# A nanobody on the helical face of an MntR family protein

The surface covered by this binder is built mostly from target helices. Leucine, isoleucine and tyrosine side chains give it a greasy centre, with glutamate, lysine and histidine around them. A loop near the end of the target chain adds a second, smaller contact area. The target is a transcriptional regulator of the MntR family from Lachnospiraceae, possibly only one domain of it. The binder is a nanobody, a single antibody domain that reaches its target mainly through three loops, CDR1, CDR2 and CDR3.

Every structure and every outcome below is computed by a structure prediction model, and no experiment has checked them.

Target sequence: MDPARGPEFRRSGKKRMRRRRQKRKAGKRTAERKRGWEMKAYETHESEENYLESILMLSIDHRNVRAIDIANMLGFSKPSVSVALKRLREEGKVEVDERGFLSLTETGLKIAQSTYEKHLVLTDVLVALGVNAYTASQDACRIEHVLSPESFSKIKEYYHAHCKVEPKV

Starting nanobody sequence: QVQLVESGGGLVQAGGSLRLSCAASGFDLRLFDIYWYRQAPGKEREWVAAILNVDGDTEYADSVKGRFTISRDNAKNTVYLQMNSLKPEDTAVYYCYVLSPNGYWGQGTQVTVSA

Predicted starting complex, target first:
């Protein structure tokens, strides 16, 4: 089990400058009402890619995937997951059968596969550079959503040439 | 449970051909990228070829381009590696690999190319 996936895919939907976002409400240390920034940030910046990737990852062992499995994996609230999944269904990326099981459409699958490839390749490259596995996975989760195709292509060349992919036990 | 089983290896003379198979069970091969790797005695495992995503895009290491072809039969949940114009340096144990969080490997199949 890799804990790096569970609690936090804080995928910013738009680069509003991570530094600026951390500073944009410097005087926002007002009431505990403002402490709700964690909830609001997740609701407005959750990445569709994270949801699609999560459905794919849970599918590897033919597990029937439900919205609660996504919520547990990503560490998000059920209402936030429900809203995100509704949007993904409206966009034709996810389907839900009569039993509540999630599956990816062809469109959703292409996005999920691309994101998933980036996650695994980036993680292995970071490990090959000497980053411990946990940190590498966490950093890969943050990087996979912002990487240009050109940069990823070069990283993949390094991965194929230098990364030792070891059998898992 | 997820399993990958390679087959089709053997002894072949240089210039010959072999077709390797990687049969998958426990998951849908179409959902995941499948890679072939090989490992020669005393050497590190190296990437050979990949078949990616639902569109079936393929990628190859420079050392095998034009000689090896990776393909997929979704009905049999199997990936193939057609190896033509084999050279002694292609001698290795060949493994299929599912690009996944835990990474799943087959047991490997030996390919030996005699001069």
């Amino acid at each position: 089990m890799d804990p790096a996936r569970g609690p936090e895919f804080r995928r910013s939907g738009k680069k509003r400058m991570r530094r600026r976002r951390q500073k944009r409400k410097a005087g926002k240390r007002t009431a505990e009402r403002k402490r709700g920034w964690e909830m609001k940030a997740y609701e407005t910046h959750e990445s569709e890619e994270n949801y699609l990737e999560s459905i794919l990852m849970l599918s590897i062992d033919h597990r029937n995937v439900r919205a609660i499995d996504i919520a547990n994996m990503l560490g998000f609230s059920k209402p936030s997951v429900s809203v995100a999944l509704k949007r993904l269904r409206e966009e034709g990326k996810v389907e839900v059968d009569e039993r509540g099981f999630l599956s990816l459409t062809e469109t959703g699958l292409k996005i999920a596969q691309s994101t998933y490839e980036k996650h695994l390749v980036l993680t292995d490259v970071l490990v090959a550079l000497g980053v411990n596995a946990y940190t590498a996975s966490q950093d890969a989760c943050r990087i996979e959503h912002v990487l240009s195709p050109e940069s990823f292509s070069k990283i993949k060349e390094y991965y194929h040439a230098h990364c030792k992919v070891e059998p898992k036990v | 449970q997820v399993q990958l089983v390679e087959s089709g290896g053997g002894l072949v003379q240089a210039g010959g051909s072999l077709r390797l198979s990687c049969a998958a069970s426990g998951f849908d091969l179409r959902l995941f990228d499948i890679y072939w790797y090989r490992q020669a005695p005393g050497k590190e495992r190296e990437w050979v070829a990949a078949i990616l995503n639902v569109d079936g895009d393929t990628e190859y290491a420079d050392s095998v381009k034009g000689r090896f072809t990776i393909s997929r039969d979704n009905a049999k949940n199997t990936v193939y590696l057609q190896m033509n114009s084999l050279k002694p340096e292609d001698t290795a144990v060949y493994y299929c690999y599912v690009l996944s969080p835990n990474g799943y490997w087959g047991q490997g199949t030996q390919v030996t190319v005699s001069a």

Residues are numbered sequentially along each chain, not by an antibody scheme. In the starting model, binder Phe32 in CDR1 sits among target Leu56, Ile60 and Tyr116. Binder Leu99 in CDR3 meets target Glu117 and Leu120. Salt bridges join binder Asp55 to target Lys110, binder Glu59 to target Lys156, and binder Glu44 to target Lys164. This design is the first reference; each mutant is compared with the reference current at the time.

## Tyrosine in place of Arg30

Arg30 lies in CDR1. Its backbone hydrogen-bonds to target Gln113, but its long charged side chain has no listed partner.

The mutant is predicted to strongly stabilize the complex, and it becomes the reference. Tyr30 now lies against target Leu109. An aromatic ring probably suits that greasy neighbour better than a positive charge does. Elsewhere, Phe32 also reaches target Ser59, and the backbone of Leu99 gains a hydrogen bond to target Tyr116.

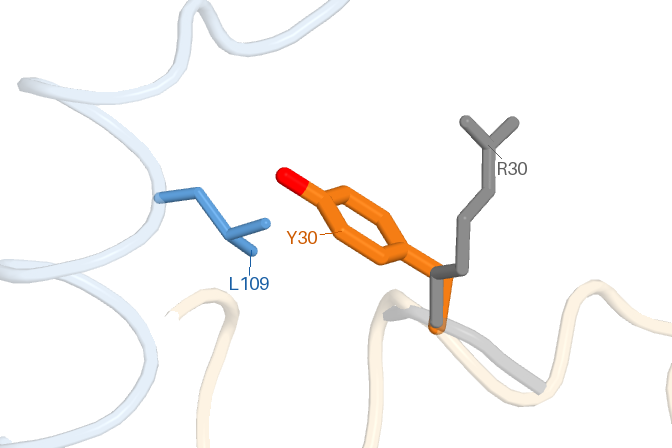
Close-up of tyrosine in place of Arg30 near target Leu109, with the old side chain gray, the new one orange and the target residue blue. Dashes in these pictures mark polar contacts in a single prediction; the text goes by what most predictions agree on, which may be fewer bonds.

## Isoleucine in place of Pro101

Pro101, in CDR3, rests against target Met57, Tyr116 and Leu120, and its backbone hydrogen-bonds to target Lys168.

This edit is predicted to destabilize the complex strongly, so the reference is unchanged. The model finds no placement it trusts, which leaves no new contacts to read. Isoleucine is greasy, as are its would-be neighbours, so the old contacts do not explain the loss.

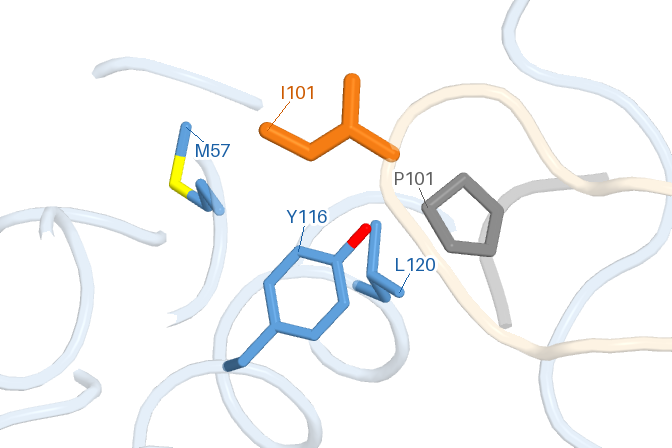
Close-up of isoleucine in place of Pro101, with target Met57, Tyr116 and Leu120.

## Histidine in place of Gly26, alanine in place of Tyr35, serine in place of Val98

Three edits arrive together. Gly26 in CDR1 only grazes target Ile60. Tyr35, also in CDR1, lies against target His160, and Val98 in CDR3 covers target Ile60.

The triple mutant is predicted to strongly destabilize the complex; the reference stays. No reliable binding pose emerges. Two of the edits shrink or remove side chains that cover the target, which may contribute, but the trial cannot separate the three.

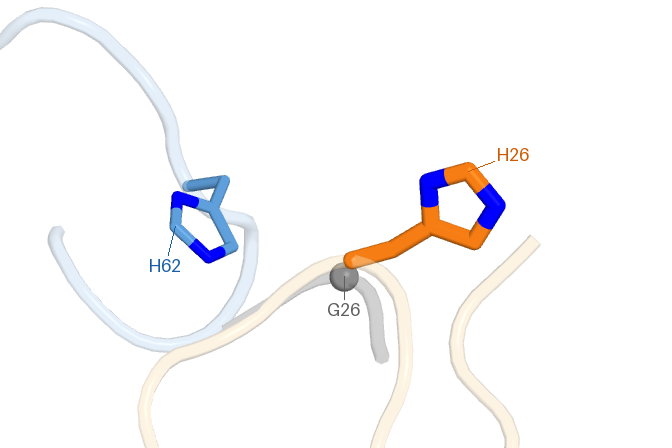
Close-up of histidine in place of Gly26 near target His62, with the mutant laid onto the earlier design's pose.

## Glycine in place of Leu31

Leu31 in CDR1 lies against target Leu109, and its backbone hydrogen-bonds to target Gln113.

A strong destabilization of the complex is predicted, and the edit is dropped. The model cannot settle where the mutant sits. Glycine has no side chain to offer Leu109, so lost greasy contact is a likely cause.

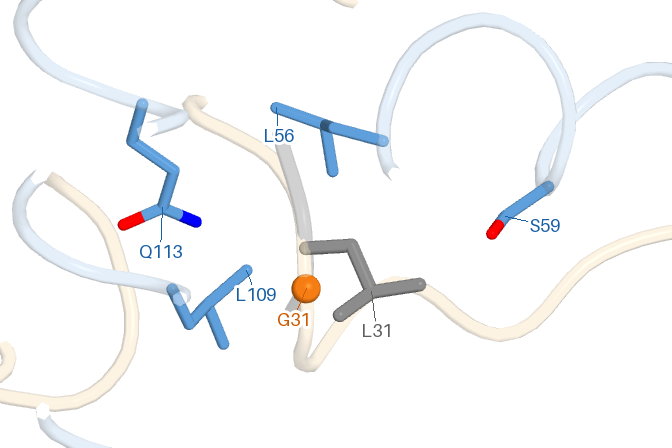
Close-up of glycine in place of Leu31, with target Leu56, Ser59, Leu109 and Gln113.

## Tyrosine in place of Asp28

Asp28 sits in CDR1 near target His62. Its backbone hydrogen-bonds to that histidine in the starting model, but in the reference it keeps no steady contact.

Even so, the mutant is predicted to destabilize the complex strongly, and the reference holds. The predicted pose is too uncertain to interpret. With so little contact at this position beforehand, the loss goes unexplained.

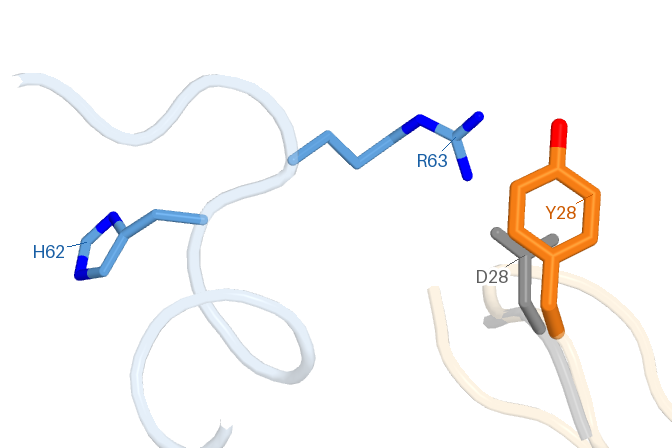
Close-up of tyrosine in place of Asp28, with target His62 and Arg63.

## Glutamine in place of Phe32, glutamine in place of Val54, valine in place of Tyr104

Phe32 fills a patch formed by target Leu56, Ser59, Ile60 and Tyr116. Val54 in CDR2 lies against target Leu109 and Lys110, with a backbone hydrogen bond to target Gln113. Tyr104 in CDR3 covers target Ile60.

Together these edits are predicted to strongly destabilize the complex, and none is kept. No dependable pose is left. Two greasy side chains become polar and an aromatic ring is lost, a poor match for leucine and isoleucine, though the blame cannot be divided.

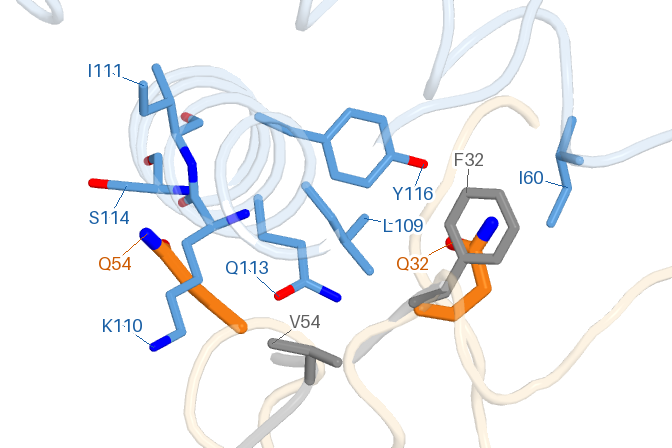
Close-up of glutamine in place of Val54 and of Phe32, laid onto the earlier design's pose, with target Ile60, Leu109, Lys110, Ile111, Gln113, Ser114 and Tyr116.

## Phenylalanine in place of Leu99

Leu99 in CDR3 touches target Glu117 and Leu120, and its backbone hydrogen-bonds to target Tyr116.

The prediction is a strongly destabilized complex, and the reference keeps its leucine. Where the mutant would bind is unclear to the model. Phenylalanine is just as greasy but bulkier, so size may be the difficulty.

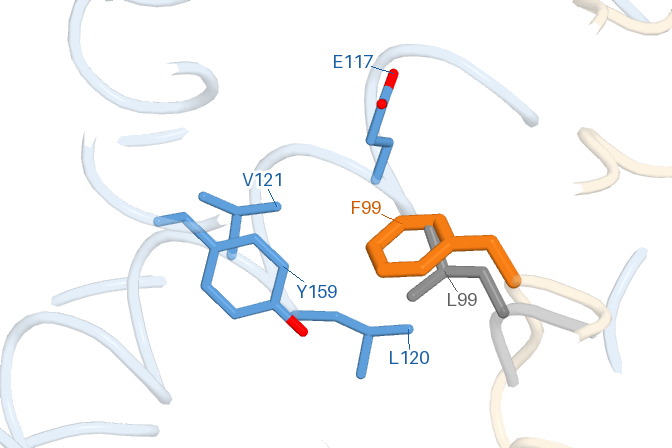
Close-up of phenylalanine in place of Leu99, with target Glu117, Leu120, Val121 and Tyr159.

## Valine in place of Leu99

The same leucine, with the same contacts, is now replaced by a smaller greasy residue.

This mutant too is predicted to destabilize the complex strongly, and it is set aside. Again the pose cannot be trusted. Valine reaches less far than leucine, so it may fill the space near Leu120 poorly.

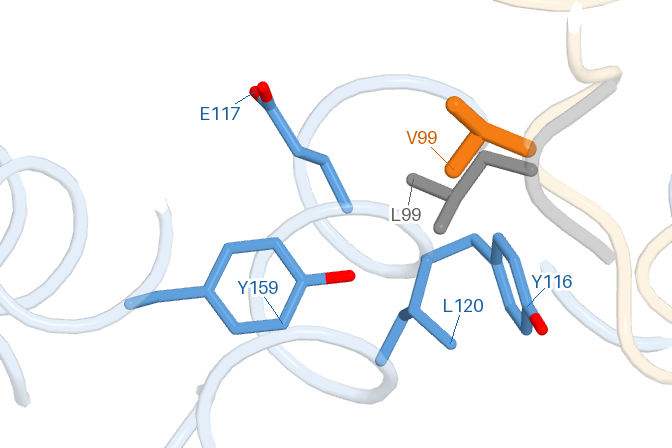
Close-up of valine in place of Leu99, with target Tyr116, Glu117, Leu120 and Tyr159.

## Histidine in place of Phe32, isoleucine in place of Leu52, asparagine in place of Leu99

Phe32 and Leu99 hold the contacts already described. Leu52 in CDR2 is marginal, just grazing target Glu117 and Lys156.

The combination is predicted to strongly destabilize the complex, leaving the reference in place. No believable arrangement of the two chains results. Both Phe32 and Leu99 give way to more polar residues beside greasy target side chains, a plausible cause, but the edits are not tested apart.

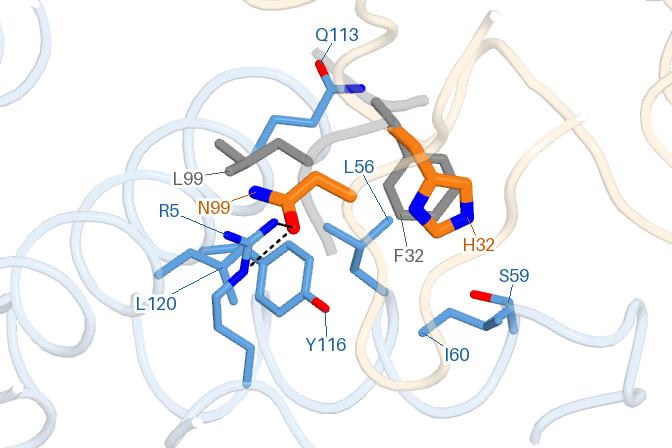
Close-up of asparagine in place of Leu99 and histidine in place of Phe32, with target Arg5, Leu56, Ser59, Ile60, Gln113, Tyr116 and Leu120.

## Arginine in place of Phe32, arginine in place of Asn53, aspartate in place of Pro101

Phe32 and Pro101 both face greasy target residues. Asn53 in CDR2 rests against target Gln113.

A strongly destabilized complex is the prediction here, and the reference carries on. The model offers no pose worth reading. All three edits introduce charge, and at positions 32 and 101 that charge would face a mostly greasy surface; this probably hurts, though no single edit can be held responsible.

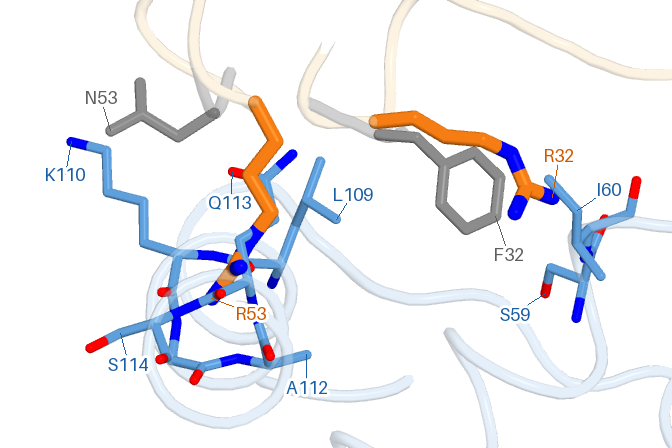
Close-up of arginine in place of Phe32 and of Asn53, laid onto the earlier design's pose, with target Ser59, Ile60, Leu109, Lys110, Ile111, Ala112, Gln113 and Ser114.

## Isoleucine in place of Val54, histidine in place of Leu99, isoleucine in place of Pro101

Val54 touches target Leu109 and Lys110, Leu99 touches Glu117 and Leu120, and Pro101 touches Met57, Tyr116 and Leu120.

The triple mutant is predicted to strongly stabilize the complex and becomes the new reference. Ile54 keeps its neighbours and adds target Glu106. His99 lies against Leu120 and Tyr159 and hydrogen-bonds to Tyr159. Ile101 keeps its greasy contacts, while its backbone now bonds to Tyr116 instead of Lys168. Ser100 also meets Tyr116. Isoleucine at 101 fared badly by itself, so its value seems to depend on its companions; the gain belongs to the set.

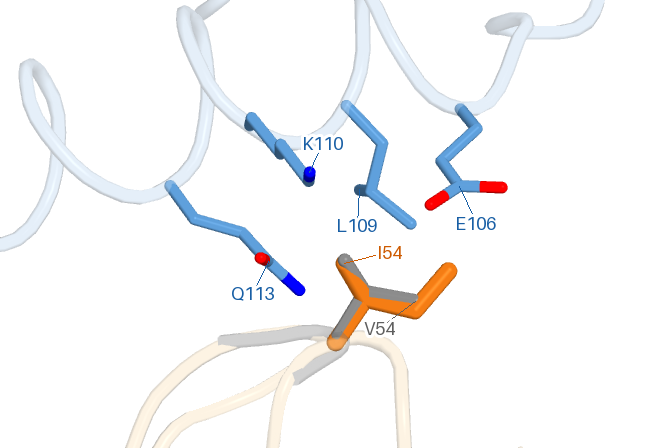
Close-up of isoleucine in place of Val54, with target Glu106, Leu109, Lys110 and Gln113.

## Valine in place of Leu52, glycine in place of Asn53, threonine in place of Ser100

Leu52 has only slight contact with target Glu117 and Lys156. Asn53 rests against target Gln113, and Ser100 against target Tyr116.

This mutant is predicted to stabilize the complex, by a plain margin rather than a large one, and it is the reference from here. Val52 still grazes Glu117, Gly53 hardly meets Gln113, and Ile54 gives up Glu106. Thr100 stays on Tyr116, where its extra methyl group may help, but the three edits are not separated.

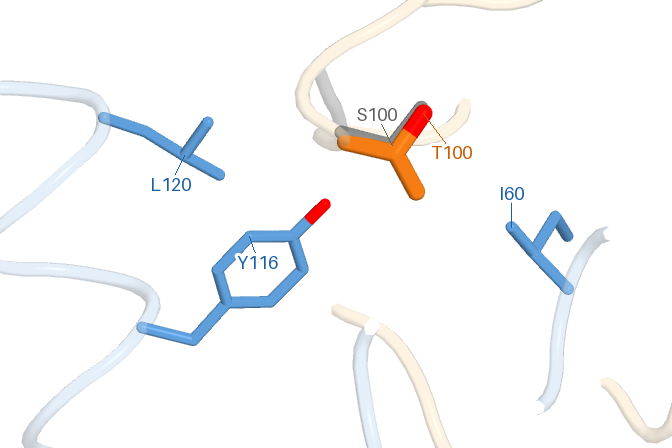
Close-up of threonine in place of Ser100, with target Ile60, Tyr116 and Leu120.

## Leucine in place of Phe32, serine in place of Tyr35, proline in place of Gly53

Phe32 still fills its patch around Ile60 and Tyr116. Tyr35 lies against target Tyr159 and His160, and Gly53 hardly meets Gln113.

The mutant is predicted to strongly destabilize the complex, so all three edits are dropped. The binder shifts to a different pose: Leu32 meets target Trp37 and Ile60, Pro53 meets target Arg33, and Ser35 just reaches target Pro7. Losing two aromatic rings may loosen the original fit, although proline's part is unknown.

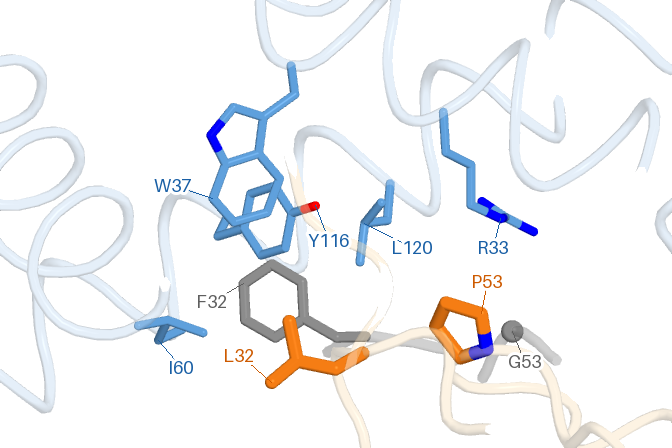
Close-up of leucine in place of Phe32 and proline in place of Gly53, the old binder laid onto the new pose, with target Arg33, Trp37, Ile60, Tyr116 and Leu120.

## Serine in place of Gly53

Gly53 has only its slight contact with target Gln113.

Small as it is, the edit is predicted to destabilize the complex strongly, and glycine stays. Ser53 rests more fully on Gln113, and Glu59 gains a hydrogen bond to target His160. Meanwhile neighbouring Ile54 loses both Leu109 and its backbone bond to Gln113. That lost greasy contact may outweigh the gains.

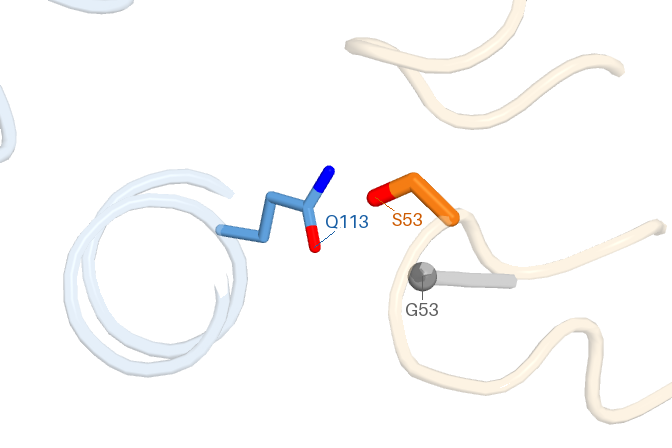
Close-up of serine in place of Gly53, with target Gln113.

## Lysine in place of Tyr30, alanine in place of Phe32, asparagine in place of Asp33

Tyr30 lies against target Leu109, with a backbone bond to Gln113. Phe32 holds its usual patch, and Asp33 sits uneasily near target Glu117, like charge facing like.

The prediction is strong destabilization of the complex, and the reference is kept. No trustworthy pose remains. Two aromatic side chains leave a greasy surface, a likelier cause than easing the charge clash at 33, but the trial does not isolate either.

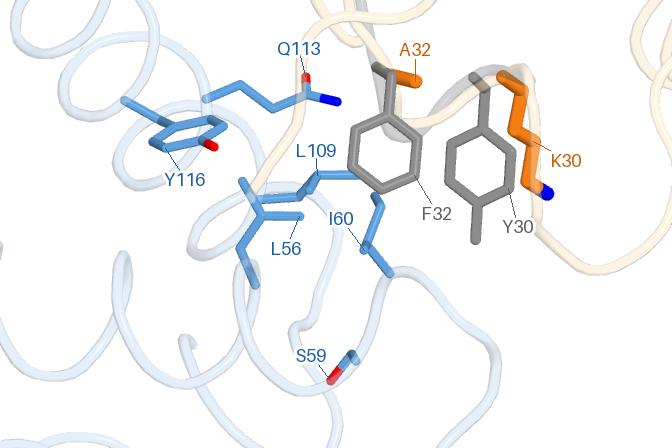
Close-up of alanine in place of Phe32 and lysine in place of Tyr30, with target Leu56, Ser59, Ile60, Leu109, Gln113 and Tyr116.

## The best design

The overall best is the reference set by valine 52, glycine 53 and threonine 100. It also carries Tyr30, Ile54, His99 and Ile101, and it is predicted to be far more stable in complex than the start.

Final nanobody sequence: QVQLVESGGGLVQAGGSLRLSCAASGFDLYLFDIYWYRQAPGKEREWVAAIVGIDGDTEYADSVKGRFTISRDNAKNTVYLQMNSLKPEDTAVYYCYVHTINGYWGQGTQVTVSA

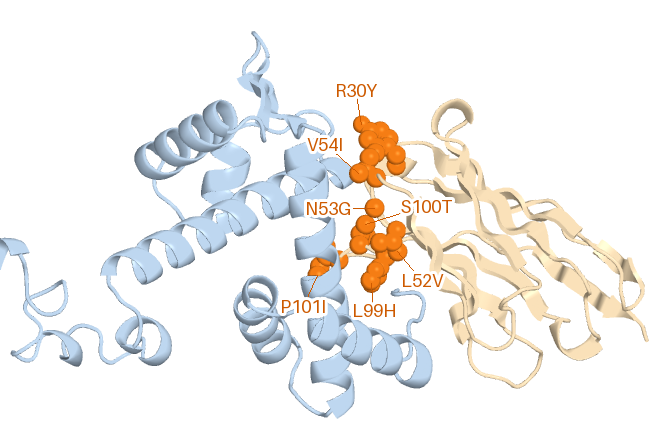
The whole final complex, target pale blue and binder pale orange, with the side chains that differ from the start as orange spheres.

## What this target wants from a binder

The predictions favor a greasy, aromatic CDR1 against the target helices. Tyrosine suits position 30 better than arginine, and leucine at 31 should stay. Phenylalanine at 32 looks central: glutamine, histidine, arginine, leucine and alanine all accompany strong losses, though always alongside other edits. Tyr35 appears worth keeping on the same uncertain terms.

In CDR2, position 54 wants a branched greasy side chain near Leu109, and position 53 is touchy: asparagine and glycine both occur in references, while serine alone is predicted to do harm. In CDR3, positions 99 and 101 are best chosen together. Histidine at 99 works with isoleucine at 101 and at 54 in the predictions, while phenylalanine or valine at 99 fares badly beside Pro101.

Asp55, Glu59 and Glu44 are sensible to keep opposite target Lys110, Lys156 and Lys164, although no trial changes them. What the predictions advise against is charged or polar replacement in the greasy centre, and assuming that a position with little contact, such as Asp28, is free to change.